The target is a DUF971 family protein from Collimonas.

Target sequence: MKQVDTLSYLRNSNLLEIIRLDGSCLQITGRKLRLACRCGDCCSDRQQDLPPVDAEPAFKVEAVEAVGSYGIRLFFEDGHNRGIYPWSYLEQIGDMDIERRLPI

Starting binder, an 87-residue minibinder: GAKEILKEIKEIFDKIQDLPTEEEVKEALEEFKEKYEELKELAENNDEDNEEAIELAKEYLDIAQEMLEEIKKGGLSSMPPKVKIEN

Predicted structure:
Amino acid sequence: MKQVDTLSYLRNSNLLEIIRLDGSCLQITGRKLRLACRCGDCCSDRQQDLPPVDAEPAFKVEAVEAVGSYGIRLFFEDGHNRGIYPWSYLEQIGDMDIERRLPI
Amino acid sequence: GAKEILKEIKEIFDKIQDLPTEEEVKEALEEFKEKYEELKELAENNDEDNEEAIELAKEYLDIAQEMLEEIKKGGLSSMPPKVKIEN
């Protein structure tokens, strides 16, 4: 993983933008971030096969808070705010096809 | 039973995500691992509810360990990333 230089949340686009030291860029939608949340409740819900959240405010990020020097906490408009996203996990989310996975 | 131990594990996991330092996270992980071993011992009869509890507890443990590794990397870094919010 290349080191992150700047992490910007773009409110109008609902995108998290990560710019690495080499100038490369990763963009992650608020929807992808919410579907990948690893807080205790989200993990429990997924294990119980509960349906994913399906309301627009749940996918819109209203605030971002740095957590130490290793990651961020995201605050969603539906009040969901317990997920921590380390830098390495954000890279993993960027590689996920969670929004477009087609079961066969 | 296993459900009560899993609830305790989830409480530790939720606290770990709010801890500010590597040392505090390490201490909480030690408590977590003790509870995880207790859960595995209770689940000797392999009933389905116990297996689900072990799987979720393992996921929590894996996530917390990944978080600790990232904290260790950040402690070695001389230049943390900039975090911005833009309209």

No binding has been measured: every structure and outcome here is a computer prediction.

## Mutant 1

Problem: The template, meaning the best design so far, is initially the starting binder. After E52N+G74Q, how well does it bind?

Solution: Probably better, by prediction, and this mutant becomes the template. Both edits lie in the binder's third helix. G74 only grazes target S69, whereas Q74 rests against target S69, Y70 and W87. N52 keeps the backbone hydrogen bond to target Q47. Filling the space beside two aromatic rings plausibly helps, though neither edit is tested alone.

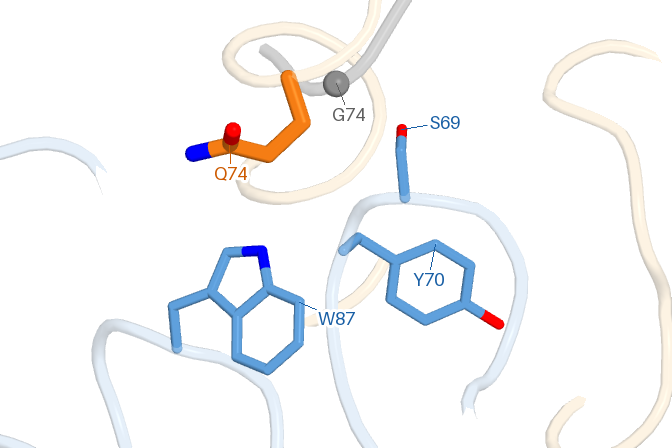
G74Q beside target S69, Y70 and W87, with the old side chain gray, the new one orange and target residues blue. Dashes in these pictures mark polar contacts in a single prediction; some don't hold up in repeat predictions, and the text doesn't count them.

## Mutant 2

Problem: Does Y60G+I85F do anything to binding?

Solution: Yes, it is predicted to weaken it, so the template stays. Y60, in the third helix, lies against target G40 and C43 and hydrogen-bonds to the G40 backbone; glycine holds none of this. On the binder's strand, F85 trades target R11 for Y9 and E62. Binder K10 also loses its packing against target G40 and D41. The missing tyrosine may leave a hole, but either edit could contribute.

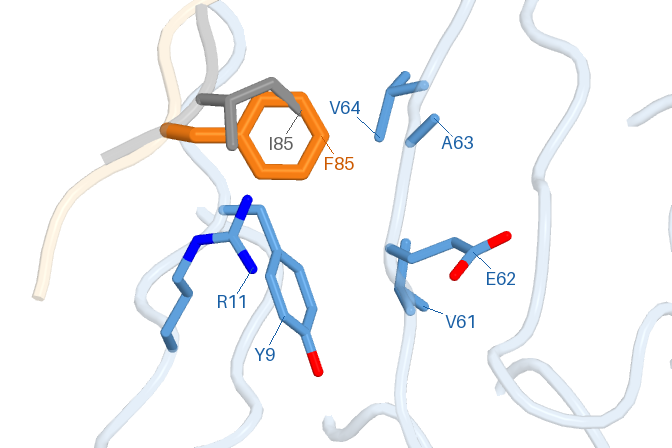
I85F among target Y9, R11 and V61 to V64.

## Mutant 3

Problem: Is K10D+Y60L better, worse or the same as the template for binding?

Solution: Far worse in the prediction, and it is discarded. K10, in the first helix, touches target G40 and forms a salt bridge with target D41. Aspartate loses the bridge and brings like charges near each other. L60 still meets target C43 but has no hydroxyl for the G40 backbone. Together the edits appear to loosen the hold on this short target helix.

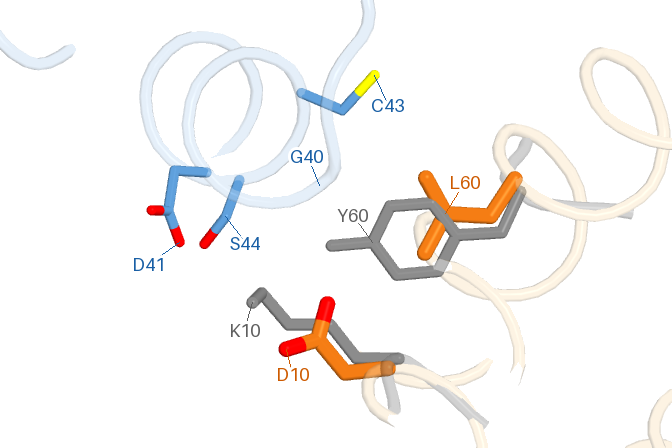
Y60L and K10D near target G40, D41, C43 and S44.

## Mutant 4

Problem: How does predicted affinity change with I63Y+N87E?

Solution: Predicted affinity falls, and the template stands. In the third helix, Y63 keeps isoleucine's contact with target R38, reaches target P86 and Y89, and hydrogen-bonds to the target I84 backbone. At the binder's tip, E87 turns glancing contacts into a salt bridge with target R11 and a backbone hydrogen bond to target N12. Binder K84 slips off target S8, but the contacts mostly grow and do not explain the decline.

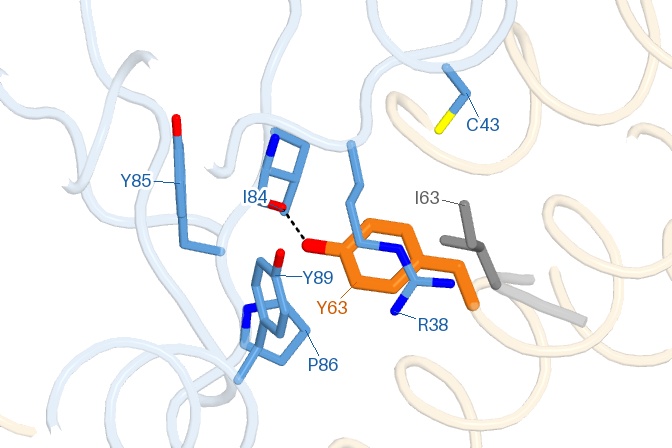
I63Y near target R38, I84, P86 and Y89.

## Mutant 5

Problem: Which binds more strongly, M67P+K84M or the template?

Solution: Neither; they look equivalent in the model, so the template is kept. P67 touches target Y70 as methionine does, although proline usually strains a helix. On the strand, M84 loses side-chain contact with target T6 and S8 but retains backbone hydrogen bonds to target L7 and Y9. The backbone pairing may matter more here than the side chain.

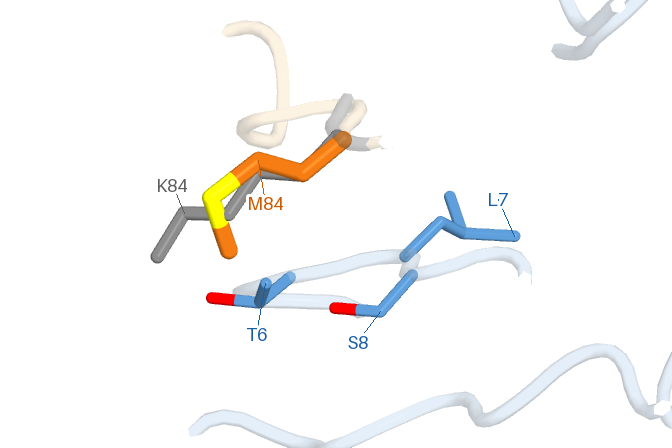
K84M alongside target T6, L7 and S8.

## Mutant 6

Problem: After P81I+V83I, how well does the binder bind?

Solution: It is expected to bind better, and both edits enter the template. In the loop before the strand, I81 keeps proline's contacts with target V4 and W87 while giving up L7. On the strand, V83 leans on target V64, and the longer I83 also reaches target L7 and A66. The pair probably fills this hydrophobic patch more snugly.

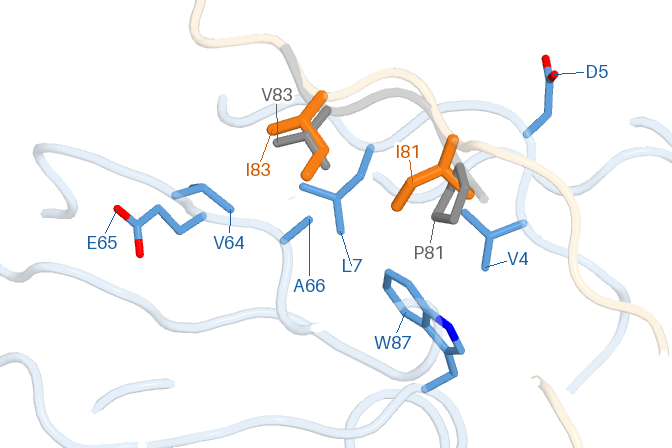
P81I and V83I against target V4, L7, V64, A66 and W87.

## Mutant 7

Problem: Does E59H+I71A have any effect on binding?

Solution: Yes, predicted binding strengthens, and this is the new template. Both edits are in the third helix. H59 retains glutamate's contact with target C43, and adds packing and a hydrogen bond with the backbone at target I104. Nearby, binder E55 engages target Q47 and I104. A71 still touches target Y70 despite being smaller. The wider interface could account for the gain, though the edits' shares are unknown.

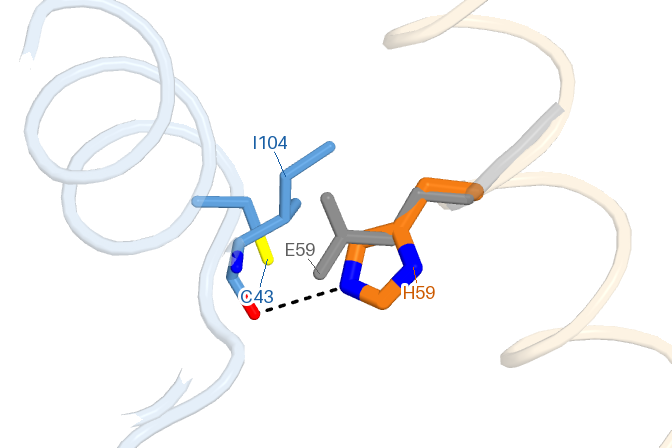
E59H with target C43 and I104.

## Mutant 8

Problem: Is K73A+E86K a better, worse or equal binder compared with the template?

Solution: About equal by prediction, so neither edit is adopted. Binder position 73, in the third helix, makes no lasting target contact with either side chain. On the strand, K86 preserves the backbone hydrogen bonds to target Y9 and R11 and the contact with L10, and adds target S8. Backbone bonds need no particular charge, which may explain why the reversal is tolerated.

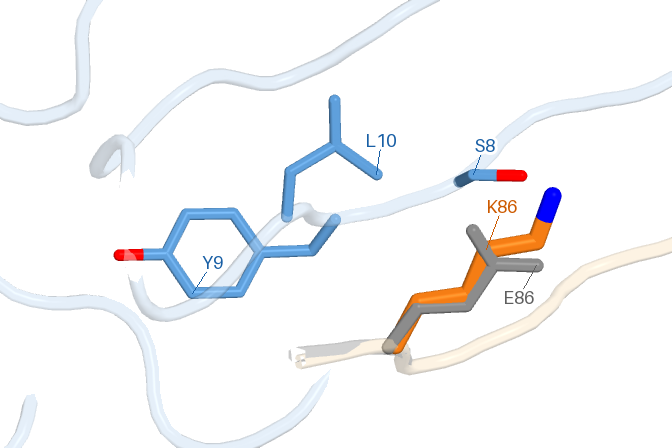
E86K beside target S8, Y9 and L10.

## Mutant 9

Problem: What does V25I+E86K do to predicted affinity?

Solution: Predicted affinity holds steady, and the template is unchanged. In the second helix, V25 just brushes target Y70, while the longer isoleucine settles against it, as does binder M67. K86 again keeps the strand pairing and adds target S8. The extra contact brings no evident benefit.

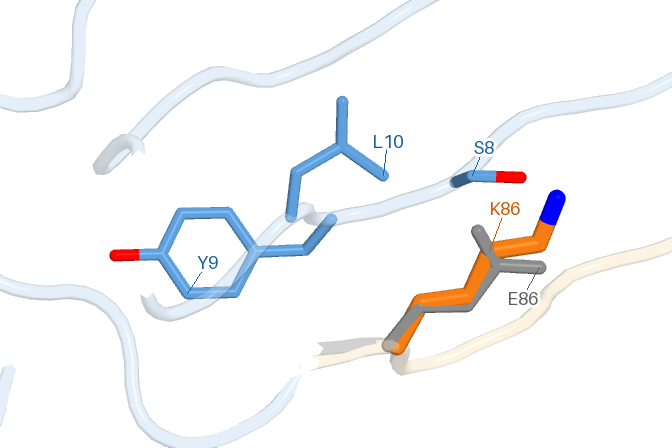
E86K next to target S8, Y9 and L10.

## Mutant 10

Problem: Rank D14N+E86K against the template: which binds more strongly?

Solution: The template is predicted to bind more strongly and is retained. In the first helix, N14 makes the same hydrogen bonds to target G40 and R82 as aspartate, and K86 behaves as before, so the contacts offer no explanation. Since E86K appears in two neutral mutants, losing a negative charge near target R82 is a possible cause, though D14N is not tested alone.

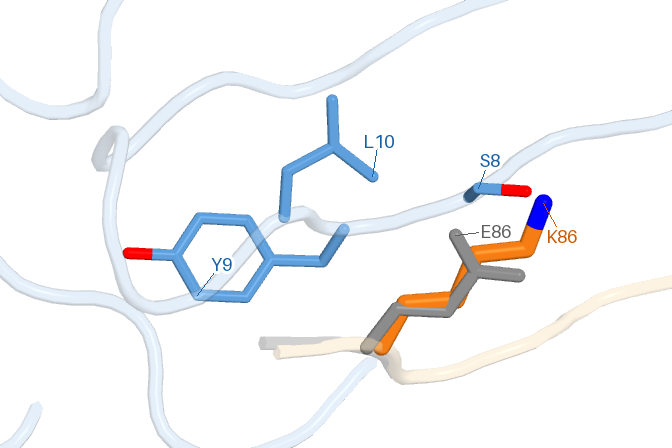
E86K with target S8, Y9 and L10.

## Mutant 11

Problem: With I83W+I85V in place, how well does the binder bind?

Solution: Probably less well, according to the model, and both strand edits are dropped. W83 keeps target L7 and V64, loses A66, and spreads to S8, Y9, L16 and A63. I85 sits against target Y9, R11 and A63, whereas valine only skims Y9 and R11. Tryptophan may be too bulky, valine too short, or both.

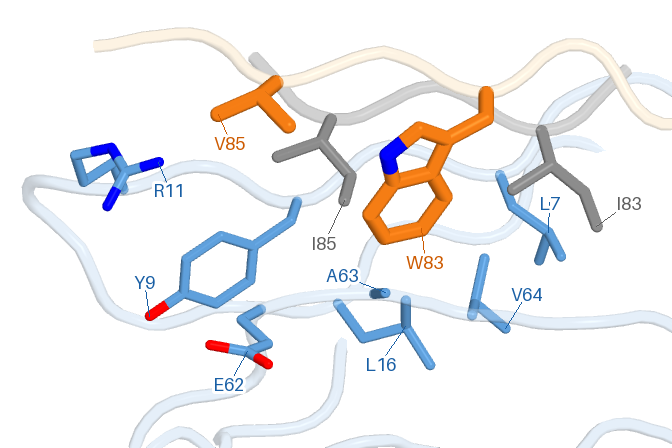
I83W and I85V among target L7, Y9, R11, L16, A63 and V64.

## Mutant 12

Problem: Does P20I+I85Q alter binding at all?

Solution: Yes, modelled binding weakens, so the template remains. In the loop after the first helix, P20 lightly touches target G68, S69 and Y70, while isoleucine presses on G68. Q85 keeps target Y9 but loses R11 and A63, and binder I83 loses target V64. A polar amide may suit this partly hydrophobic site poorly; removing proline could also loosen the loop.

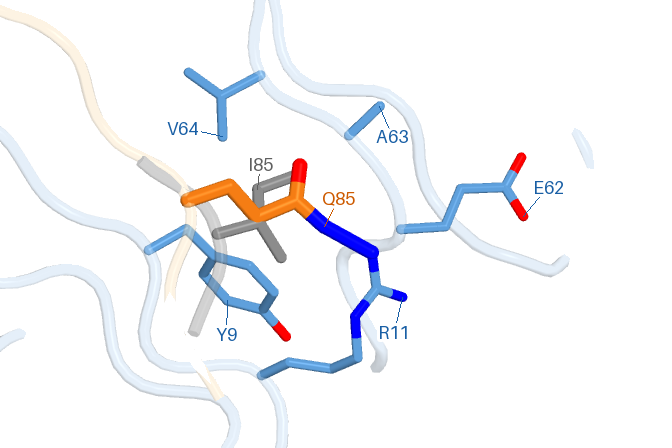
I85Q near target Y9, R11, A63 and V64.

## Mutant 13

Problem: Is F13L+I83V better, worse or the same as the template?

Solution: Its predicted binding is far worse, and it is set aside. F13, in the first helix, covers target C39 and G40, whereas leucine makes no stable contact. V83 holds target V64 but loses L7 and A66. Binder D18 also loses its salt bridge to target R82. Shrinking both side chains likely opens gaps at two separate sites.

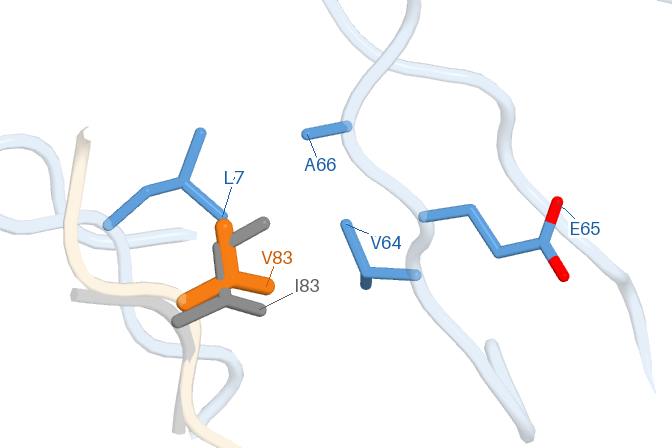
I83V facing target L7, V64 and A66.

## Mutant 14

Problem: Describe the change in predicted affinity with P20A+N52L.

Solution: Predicted affinity drops, and the template carries on. Like proline, A20 makes only faint contact with the target loop around G68. In the third helix, L52 keeps the backbone hydrogen bond to target Q47 and adds packing there. These contacts do not account for the loss. Both mutants that replace P20 fare worse, hinting that its rigidity is useful, but each carries another edit.

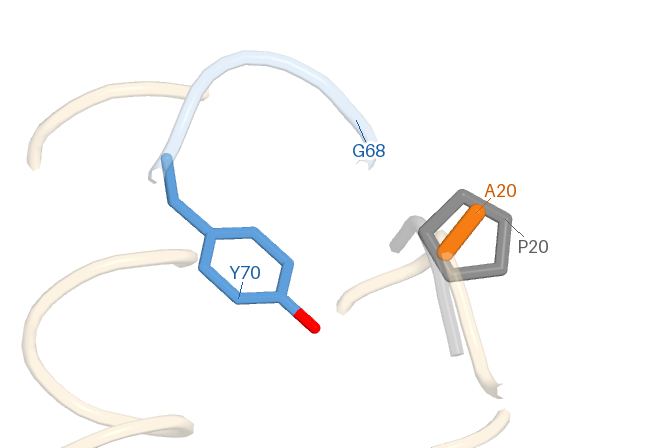
P20A near target G68 and Y70.

## Mutant 15

Problem: Of D18W+L56E and the template, which binds more strongly?

Solution: The template, by a large predicted margin, so it stays. D18, in the first helix, forms salt bridges with target R73 and R82, and L56, in the third, nestles against target C43, S44 and Q47. The model cannot place the mutant reliably, so its new contacts are unknown. Removing a paired charge and putting a charge into a packed site could each be costly.

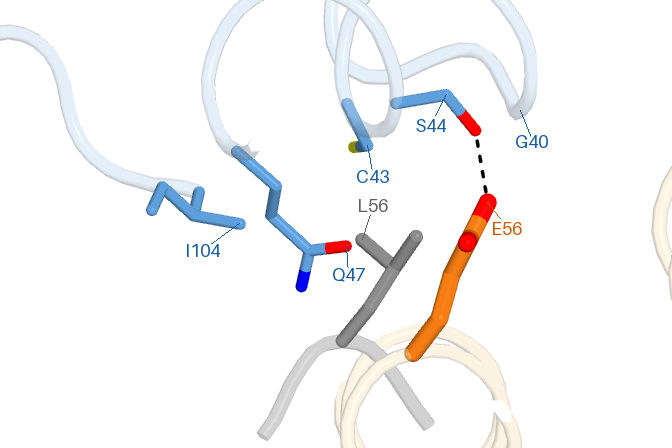
L56E with target C43, S44 and Q47.

## Mutant 16

Problem: After N52S+K82R, how well does the binder bind?

Solution: Probably about as well as before, by prediction, and the template is kept. S52 maintains the backbone hydrogen bond to target Q47, as every residue tried there does. On the strand, R82 preserves lysine's backbone pairing with target D5 and L7, its salt bridge to D5 and its contact with T6, adding a hydrogen bond to T6. Either positive side chain seems to serve.

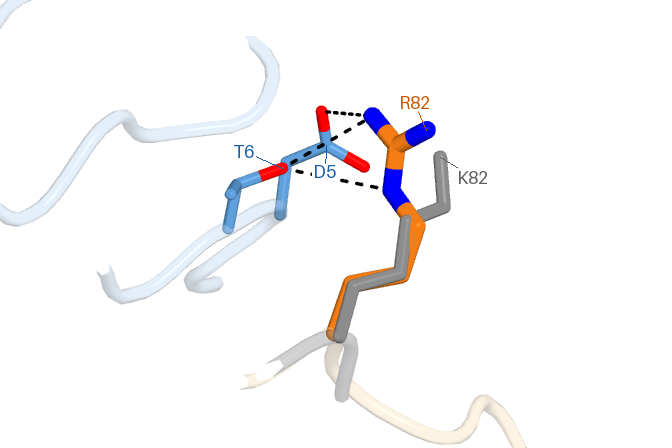
K82R beside target D5 and T6.

## Mutant 17

Problem: Does Q74M+I85V make any difference to binding?

Solution: Yes, it is predicted to weaken it, and neither edit is carried forward. In the third helix, M74 meets target S69, Y70 and W87 just as glutamine does. On the strand, V85 keeps target R11 and gains V64 but loses Y9 and A63. Every mutant replacing I85 fares worse, suggesting that isoleucine fits well, although none changes it alone.

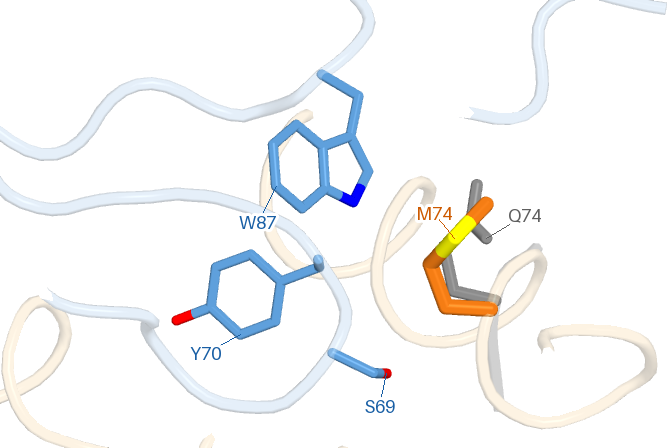
Q74M against target S69, Y70 and W87.

## What the target wants

The best design is mutant 7, carrying E52N+E59H+I71A+G74Q+P81I+V83I. It is predicted to bind far better than the starting binder, with a confidently modelled interface.

Final sequence: GAKEILKEIKEIFDKIQDLPTEEEVKEALEEFKEKYEELKELAENNDEDNENAIELAKHYLDIAQEMLEEAKKQGLSSMPIKIKIEN

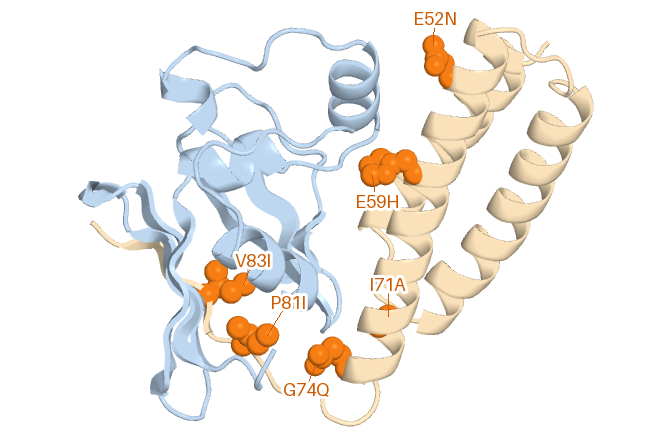
The final complex, with the target pale blue, the binder pale orange and the changed side chains as orange spheres.

The predictions favor a binder strand, residues 82 to 86, whose backbone pairs with target D5 to R11. Isoleucines at binder positions 81, 83 and 85 suit the adjoining hydrophobic surface. Binder position 82 accepts lysine or arginine beside target D5, while 84 and 86 tolerate the replacements tried.

Around target C39 to Q47, the favored binder residues are aromatic F13 and Y60, hydrophobic L56, and H59 reaching to target I104. Charges are best matched, with binder K10 opposite target D41 and binder D14 and D18 near target R82, D18 also pairing with target R73. Binder Q74 fills the space by target Y70 and W87.

Because edits come in pairs, individual assignments remain inferences. The predictions argue against shrinking F13, Y60 or the strand isoleucines, putting bulky aromatics at 63, 83 or 85, replacing P20, charging position 56, and removing the matched charges. Additional contacts alone do not reliably raise predicted affinity.